# Substitutions in a nanobody against sporulation protein YabP

The target was sporulation protein YabP from Alicyclobacillaceae: MSDASVHHVQLENRQRAEITGVTSVESFDITEFTLTTSAGVLQVHGADLHMKHLDLESGHVIIEGLVTGMQYLPESKKKRGLTTRLKW

The starting nanobody, numbered sequentially along its chain, was: QVQLVESVGGLVQPGDSLRLSCAASGPTSRIKSIAWFRQVPGKEREFVSHIYVFGMTNYADSVEGRFTISRDSAKRTVYLQMNTLAPEDTAAYYCAADTGRGIRGRKPENFDSWGQGTLVTVSS

Folding the sequences together gives this model.
Amino acid sequence: MSDASVHHVQLENRQRAEITGVTSVESFDITEFTLTTSAGVLQVHGADLHMKHLDLESGHVIIEGLVTGMQYLPESKKKRGLTTRLKW
Amino acid sequence: QVQLVESVGGLVQPGDSLRLSCAASGPTSRIKSIAWFRQVPGKEREFVSHIYVFGMTNYADSVEGRFTISRDSAKRTVYLQMNTLAPEDTAAYYCAADTGRGIRGRKPENFDSWGQGTLVTVSS
């Protein structure tokens, strides 16, 4: 089924990024999140970043911390695997 | 090829508790999440709960507050504690693993390894 979720980004005081239309989280750590969205691959850069909320059924992610930048990667960019320090 | 083995289910009475386990083997470092699904004959598989590699958990509305998913990393095992069981919880329960790239949601097609299932029957 097509992805009907609209991709929105709301950045509040550079401290809270609320992002919709997210289909997967490709990687994340305290300085960078890489998200696959309905509008392309979005990279969020910052300091002390953490995932406040993750609901991939609705495509909703909240990142908190200090956001220093956001960019969309070229569409042909190869996806990375998970790069967090978390272990199974 | 991650392999998953569920514990034996059982026949219980309404209000009882039961704990299921799902033991993982093989290249378990590739696992991004483990989920429990359940299926009643003639119906599609229903998401029950999952736990991500970073510890976050989600539950279907029908089980939230009654079921708890947890893991023991040393034993490579995920548990589903099912409390306050009711006849509508009767189903075959399956564990599944997502070893794909990135973090994905609860759709069954995101899971590439599946256990064989175990039957839980709650008498009516």

Every structure and outcome here is a computer prediction of the interface, not a laboratory measurement.

1. Changing the binder's phenylalanine 54 to methionine (CDR2) and arginine 101 to tyrosine (CDR3) was predicted to be neutral. Met54 still lay against the target's Phe28, Met51 and Leu54, though not Leu86. Tyr101 traded a hydrogen bond to the target's Lys79 backbone for contact with Gly81. The starting design was retained.

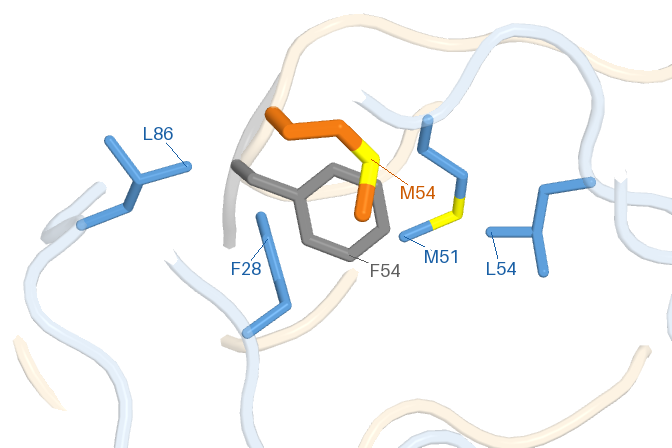
Phenylalanine 54 to methionine near target Phe28, Met51, Leu54 and Leu86, with the old side chain gray, the new one orange and target residues blue. Throughout, dashed lines are the polar contacts of just the one model drawn; the text counts only contacts that most of the models share.

2. Serine 33 to isoleucine (CDR1), with arginine 101 to histidine, ranked worse. Ser33 had grazed the target's Trp88, and Arg101 had bonded to its Lys79 backbone. The mutant could not be placed reliably, leaving the cause unclear.

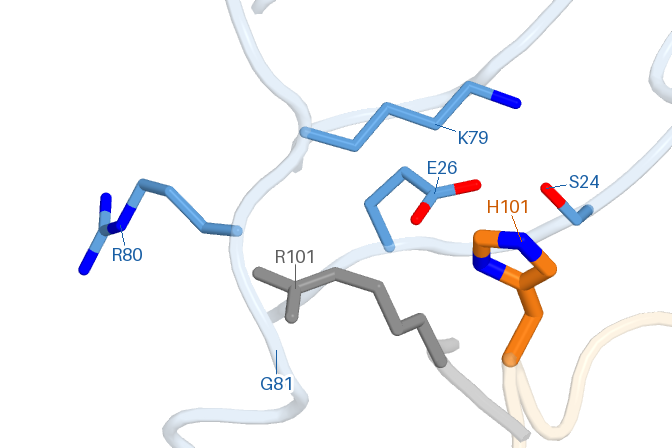
Arginine 101 to histidine, overlaid on the earlier pose, near target Glu26, Lys79 and Gly81.

3. Lysine 32 to glycine (CDR1) and isoleucine 103 to serine (CDR3) were together strongly disfavored by the calculation. Both original residues had touched the target's Leu82, and Ile103 also met Val25 through its side chain and a backbone hydrogen bond. No dependable pose emerged, perhaps because so much nonpolar surface was removed.

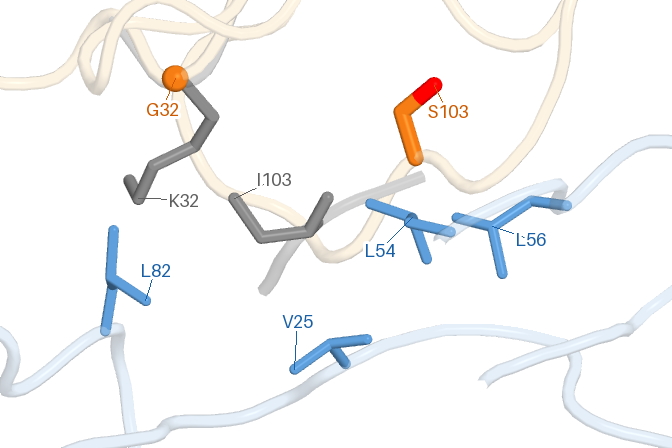
Isoleucine 103 to serine and lysine 32 to glycine, overlaid on the earlier pose, near target Val25 and Leu82.

4. The single substitution glycine 105 to methionine (CDR3) was predicted to be deleterious. Gly105 had brushed the target's Leu56 and Glu57, but the mutant's placement was too uncertain to show what methionine did there.

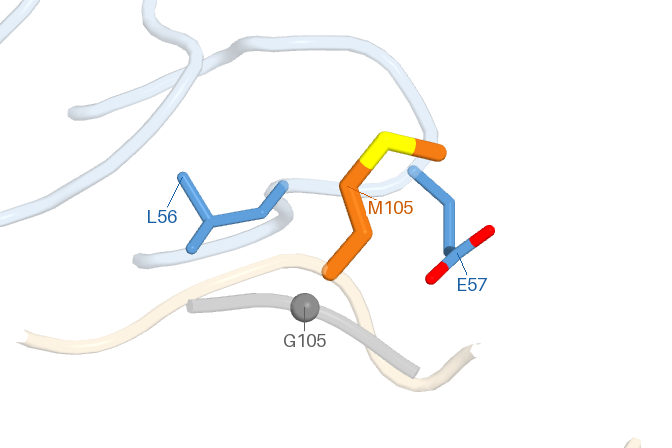
Glycine 105 to methionine beside target Leu56 and Glu57.

5. Asparagine 58 to glutamine (CDR2), with isoleucine 103 to leucine, ranked better. The longer Gln58 grazed the target's Asp55 as well as Leu54. Leu103 kept the backbone bond and side-chain contact with target Val25 but exchanged Leu82 for Phe28, whose ring may suit leucine's shape. Binder Arg101 gained a backbone bond with target Leu82. This mutant became the best design so far.

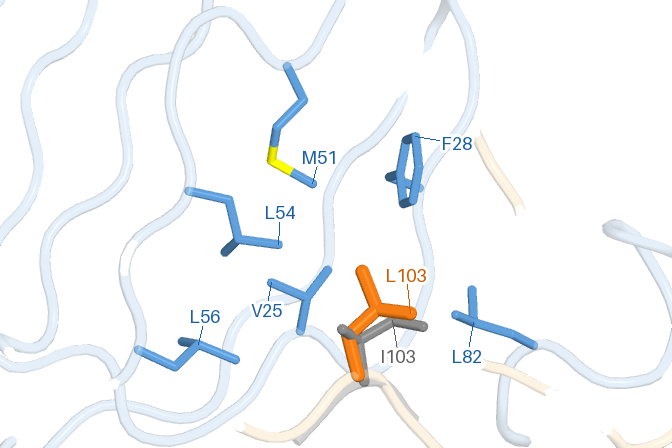
Isoleucine 103 to leucine near target Val25, Phe28 and Leu82.

6. Tyrosine 52 to glutamate (CDR2) plus arginine 106 to phenylalanine (CDR3) was far inferior by the score. Tyr52 had rested on the target's Leu54, while Arg106 lay along Glu57 and bonded to it through its own backbone. The pose became unreliable. A carboxylate beside leucine is a plausible cost, though neither substitution was tested alone.

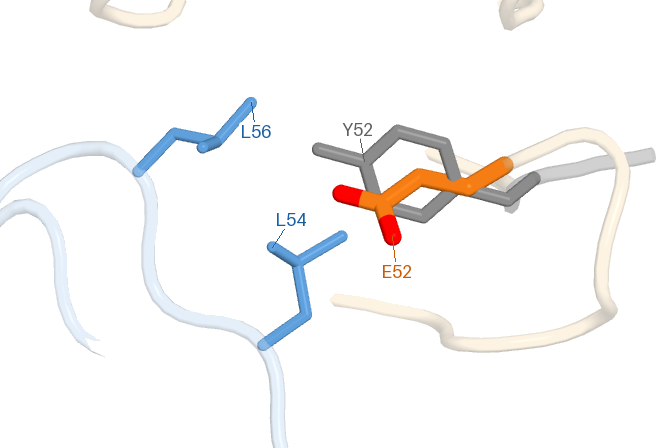
Tyrosine 52 to glutamate near target Leu54 and Leu56.

7. A large predicted loss of binding followed tyrosine 52 to threonine with leucine 103 to phenylalanine. Again there was no trustworthy pose. Threonine may have been too short to cover the target's Leu54, or phenylalanine too bulky beside Val25 and Phe28.

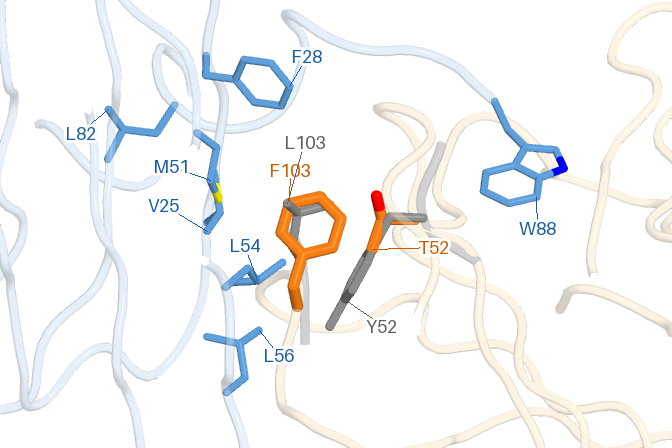
Leucine 103 to phenylalanine and tyrosine 52 to threonine near target Val25, Phe28 and Leu54.

8. The calculation disfavored phenylalanine 54 to tyrosine combined with arginine 101 to isoleucine. Tyr54 preserved the contacts with target Phe28, Met51 and Leu54. Ile101 only skimmed the target, losing the bonds to the Lys79 and Leu82 backbones. That loss may have contributed, although the first mutant had tolerated losing the Lys79 bond.

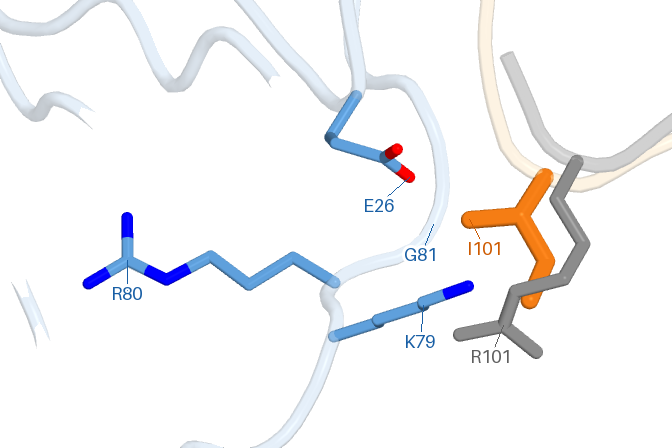
Arginine 101 to isoleucine near target Glu26, Lys79, Arg80 and Gly81.

9. Threonine 28 to asparagine (CDR1) and arginine 106 to glycine left the ranking essentially unchanged. Binder residue 28 stayed in faint contact with target Trp88. Gly106 lost the side-chain contact with target Glu57 but kept the hydrogen bond, which needed only its backbone. Binder Gln58 gained a bond to target Asp55, possibly compensating. The pair was not carried forward.

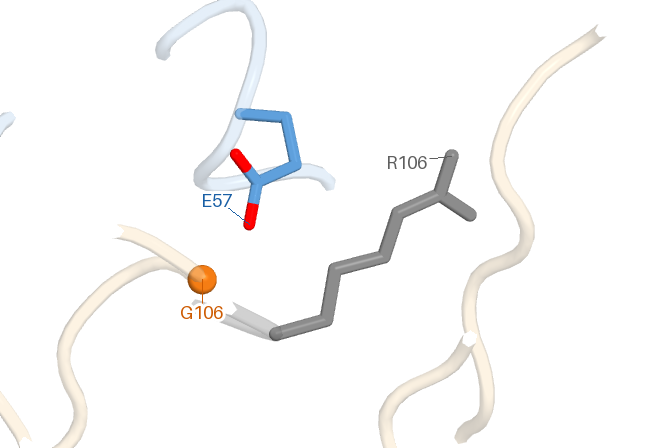
Arginine 106 to glycine beside target Glu57.

10. Valine 53 to isoleucine (CDR2), with phenylalanine 54 to asparagine, was predicted to be beneficial. The larger Ile53 added the target's Lys87 to its contacts with Leu86 and Trp88, whereas Asn54 gave up Met51 and Leu54 and kept Phe28. Binder Arg106 formed a salt bridge with target Glu57, and Arg101 lost its bond with target Leu82. An aromatic ring at 54 therefore seemed dispensable. Both substitutions were kept.

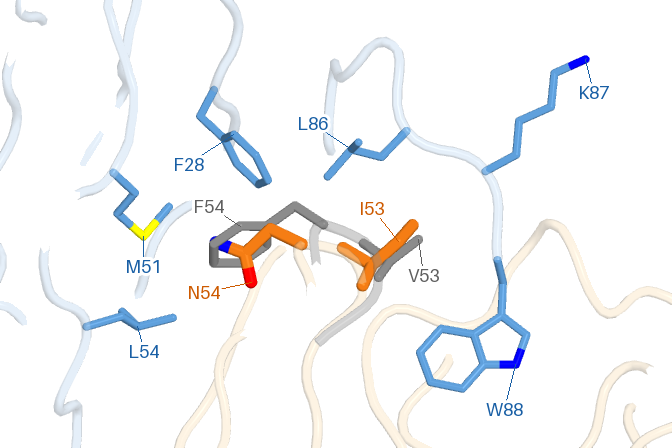
Valine 53 to isoleucine and phenylalanine 54 to asparagine near target Phe28, Leu86, Lys87 and Trp88.

11. On its own, methionine 56 to leucine (CDR2) was predicted to boost binding greatly. Leu56 retained contact with the target's Met51, His53 and Leu54 and added Lys52; a branched, less flexible side chain may fit this strand more snugly. Elsewhere, binder Lys32 shifted from target Leu82 to Thr83, Ile53 reached target Thr84, and Arg101 traded packing against target Lys79 for a salt bridge with Glu26. This became the best design so far.

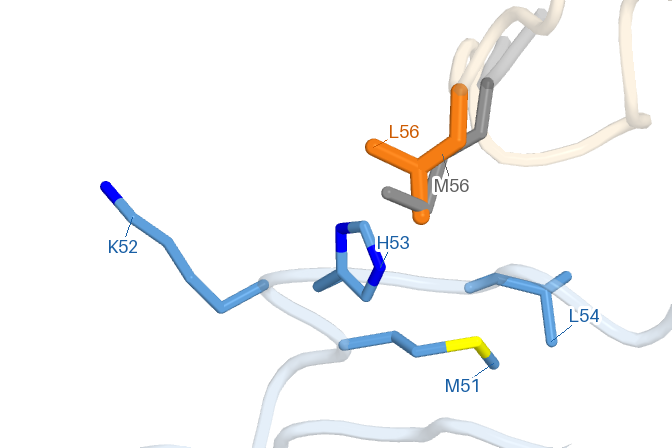
Methionine 56 to leucine against target Met51, Lys52, His53 and Leu54.

12. Glycine 105 to alanine ranked worse. The methyl group made firmer contact with the target's Leu56, but binder Lys32 and Gly102 lost their hold on target Thr83, and Ile53 left target Thr84. Those losses may have outweighed the local gain.

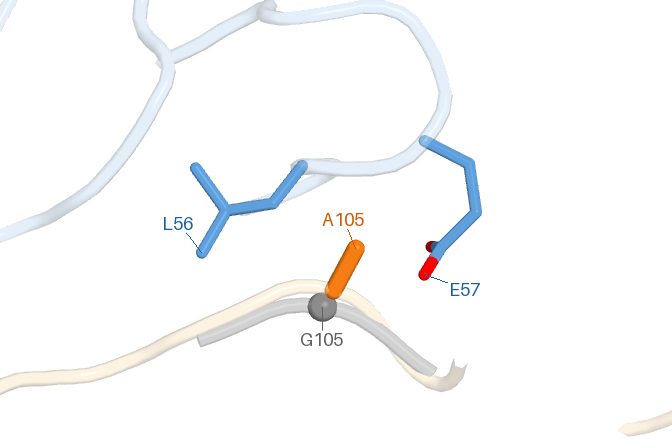
Glycine 105 to alanine beside target Leu56 and Glu57.

13. Glycine 105 to lysine was favored by the calculation and carried forward. Where glycine had merely grazed the target's Leu56, lysine lay against both Leu56 and Glu57. Since methionine and alanine had each ranked worse than glycine, positive charge near Glu57 probably mattered more than bulk, although no salt bridge was modelled.

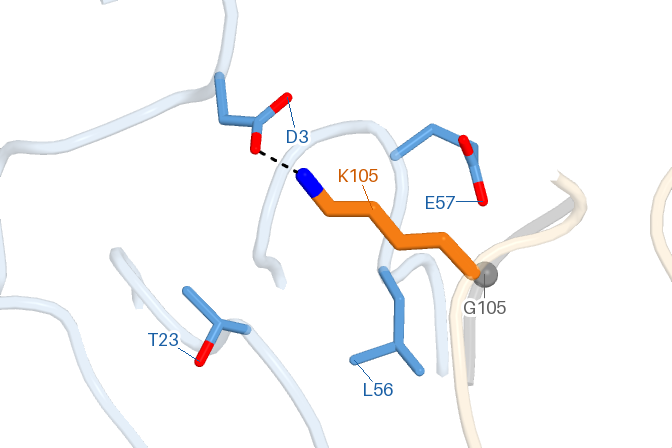
Glycine 105 to lysine near target Leu56 and Glu57.

14. Glycine 102 to glutamate (CDR3), with arginine 106 to isoleucine, was predicted to diminish binding sharply. Glu102 bonded to the target's Ser24 but lost the backbone bond to Thr83, and binder Arg101 lost its bond to target Gly81. Ile106 kept only the backbone bond to target Glu57. Glycine at 106 had done likewise with no net penalty, so suspicion fell on acidic Glu102 near target Glu26, or on a poor fit of isoleucine itself.

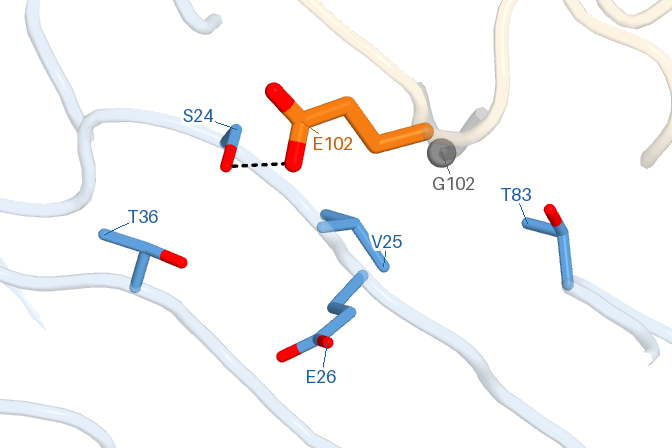
Glycine 102 to glutamate near target Ser24, Glu26 and Thr83.

15. Serine 33 to valine was strongly disfavored. Like serine, valine only brushed the target's Trp88, so its own contacts did not explain the result. Binder Ile51 gained contact with Trp88, while Arg101 and Gly102 lost their bonds to target Gly81 and Thr83. A β-branched residue here may disturb the neighboring loops, consistent with the earlier isoleucine mutant.

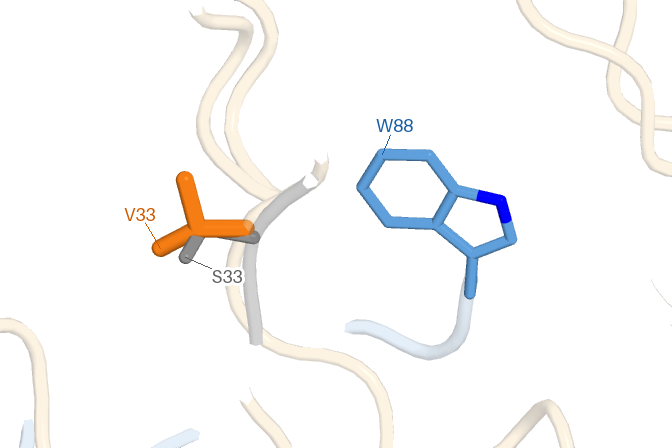
Serine 33 to valine beside target Trp88.

16. Isoleucine 53 to serine, with lysine 105 to glycine, ranked far worse. Ser53 kept the target's Trp88 but lost Thr84, Leu86 and Lys87, while Gly105 gave up Glu57 and only skimmed Leu56. The binder's bonds to target Gly81 and Thr83 also disappeared. Reverting 105 undid a known predicted gain, and the lost nonpolar surface at 53 probably added to the cost.

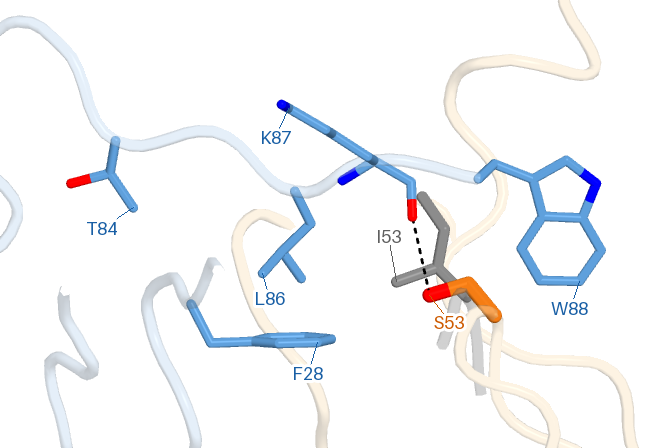
Isoleucine 53 to serine near target Thr84, Leu86, Lys87 and Trp88.

The best design overall was mutant 13, which carried Ile53, Asn54, Leu56, Gln58, Leu103 and Lys105. It ranked far better than the start and had a confidently predicted interface.

Its sequence was: QVQLVESVGGLVQPGDSLRLSCAASGPTSRIKSIAWFRQVPGKEREFVSHIYINGLTQYADSVEGRFTISRDSAKRTVYLQMNTLAPEDTAAYYCAADTGRGLRKRKPENFDSWGQGTLVTVSS

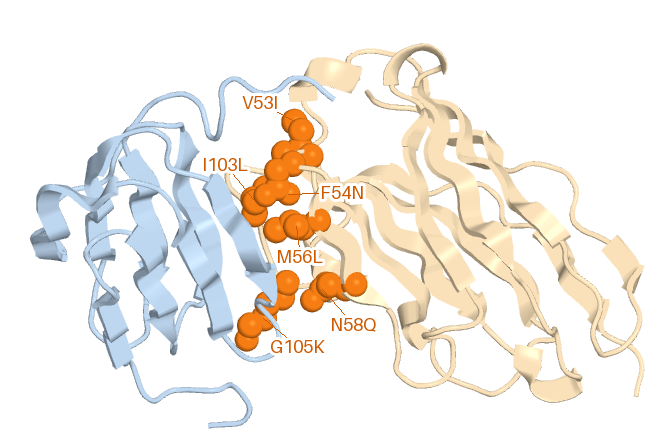
The final complex, with the target pale blue, the binder pale orange and side chains that differ from the start as orange spheres.

Overall, the predictions favored nonpolar coverage of the target's strands and tail. Binder Leu56, the largest isolated gain, covered target Met51, His53 and Leu54, with binder Tyr52 alongside. Leu103 met target Val25 and Phe28. Ile53, together with Ile31, Ile34 and framework residues Arg71 and Val78, surrounded target Trp88. Position 54 needed no ring.

Around these contacts, the predictions favored positive and polar side chains: binder Lys105 by target Glu57, Arg101 by target Glu26 and the Lys79 and Gly81 backbones, and Gln58 by target Asp55. Backbone bonds from binder 102, 103 and 106 to target Thr83, Val25 and Glu57 completed the interface.

The clearest things to avoid were valine at binder position 33 and methionine or alanine at 105. Paired substitutions also cautioned, less conclusively, against replacing Tyr52 or Gly102, putting serine at 53 or 103, and placing bulky hydrophobic residues at 106.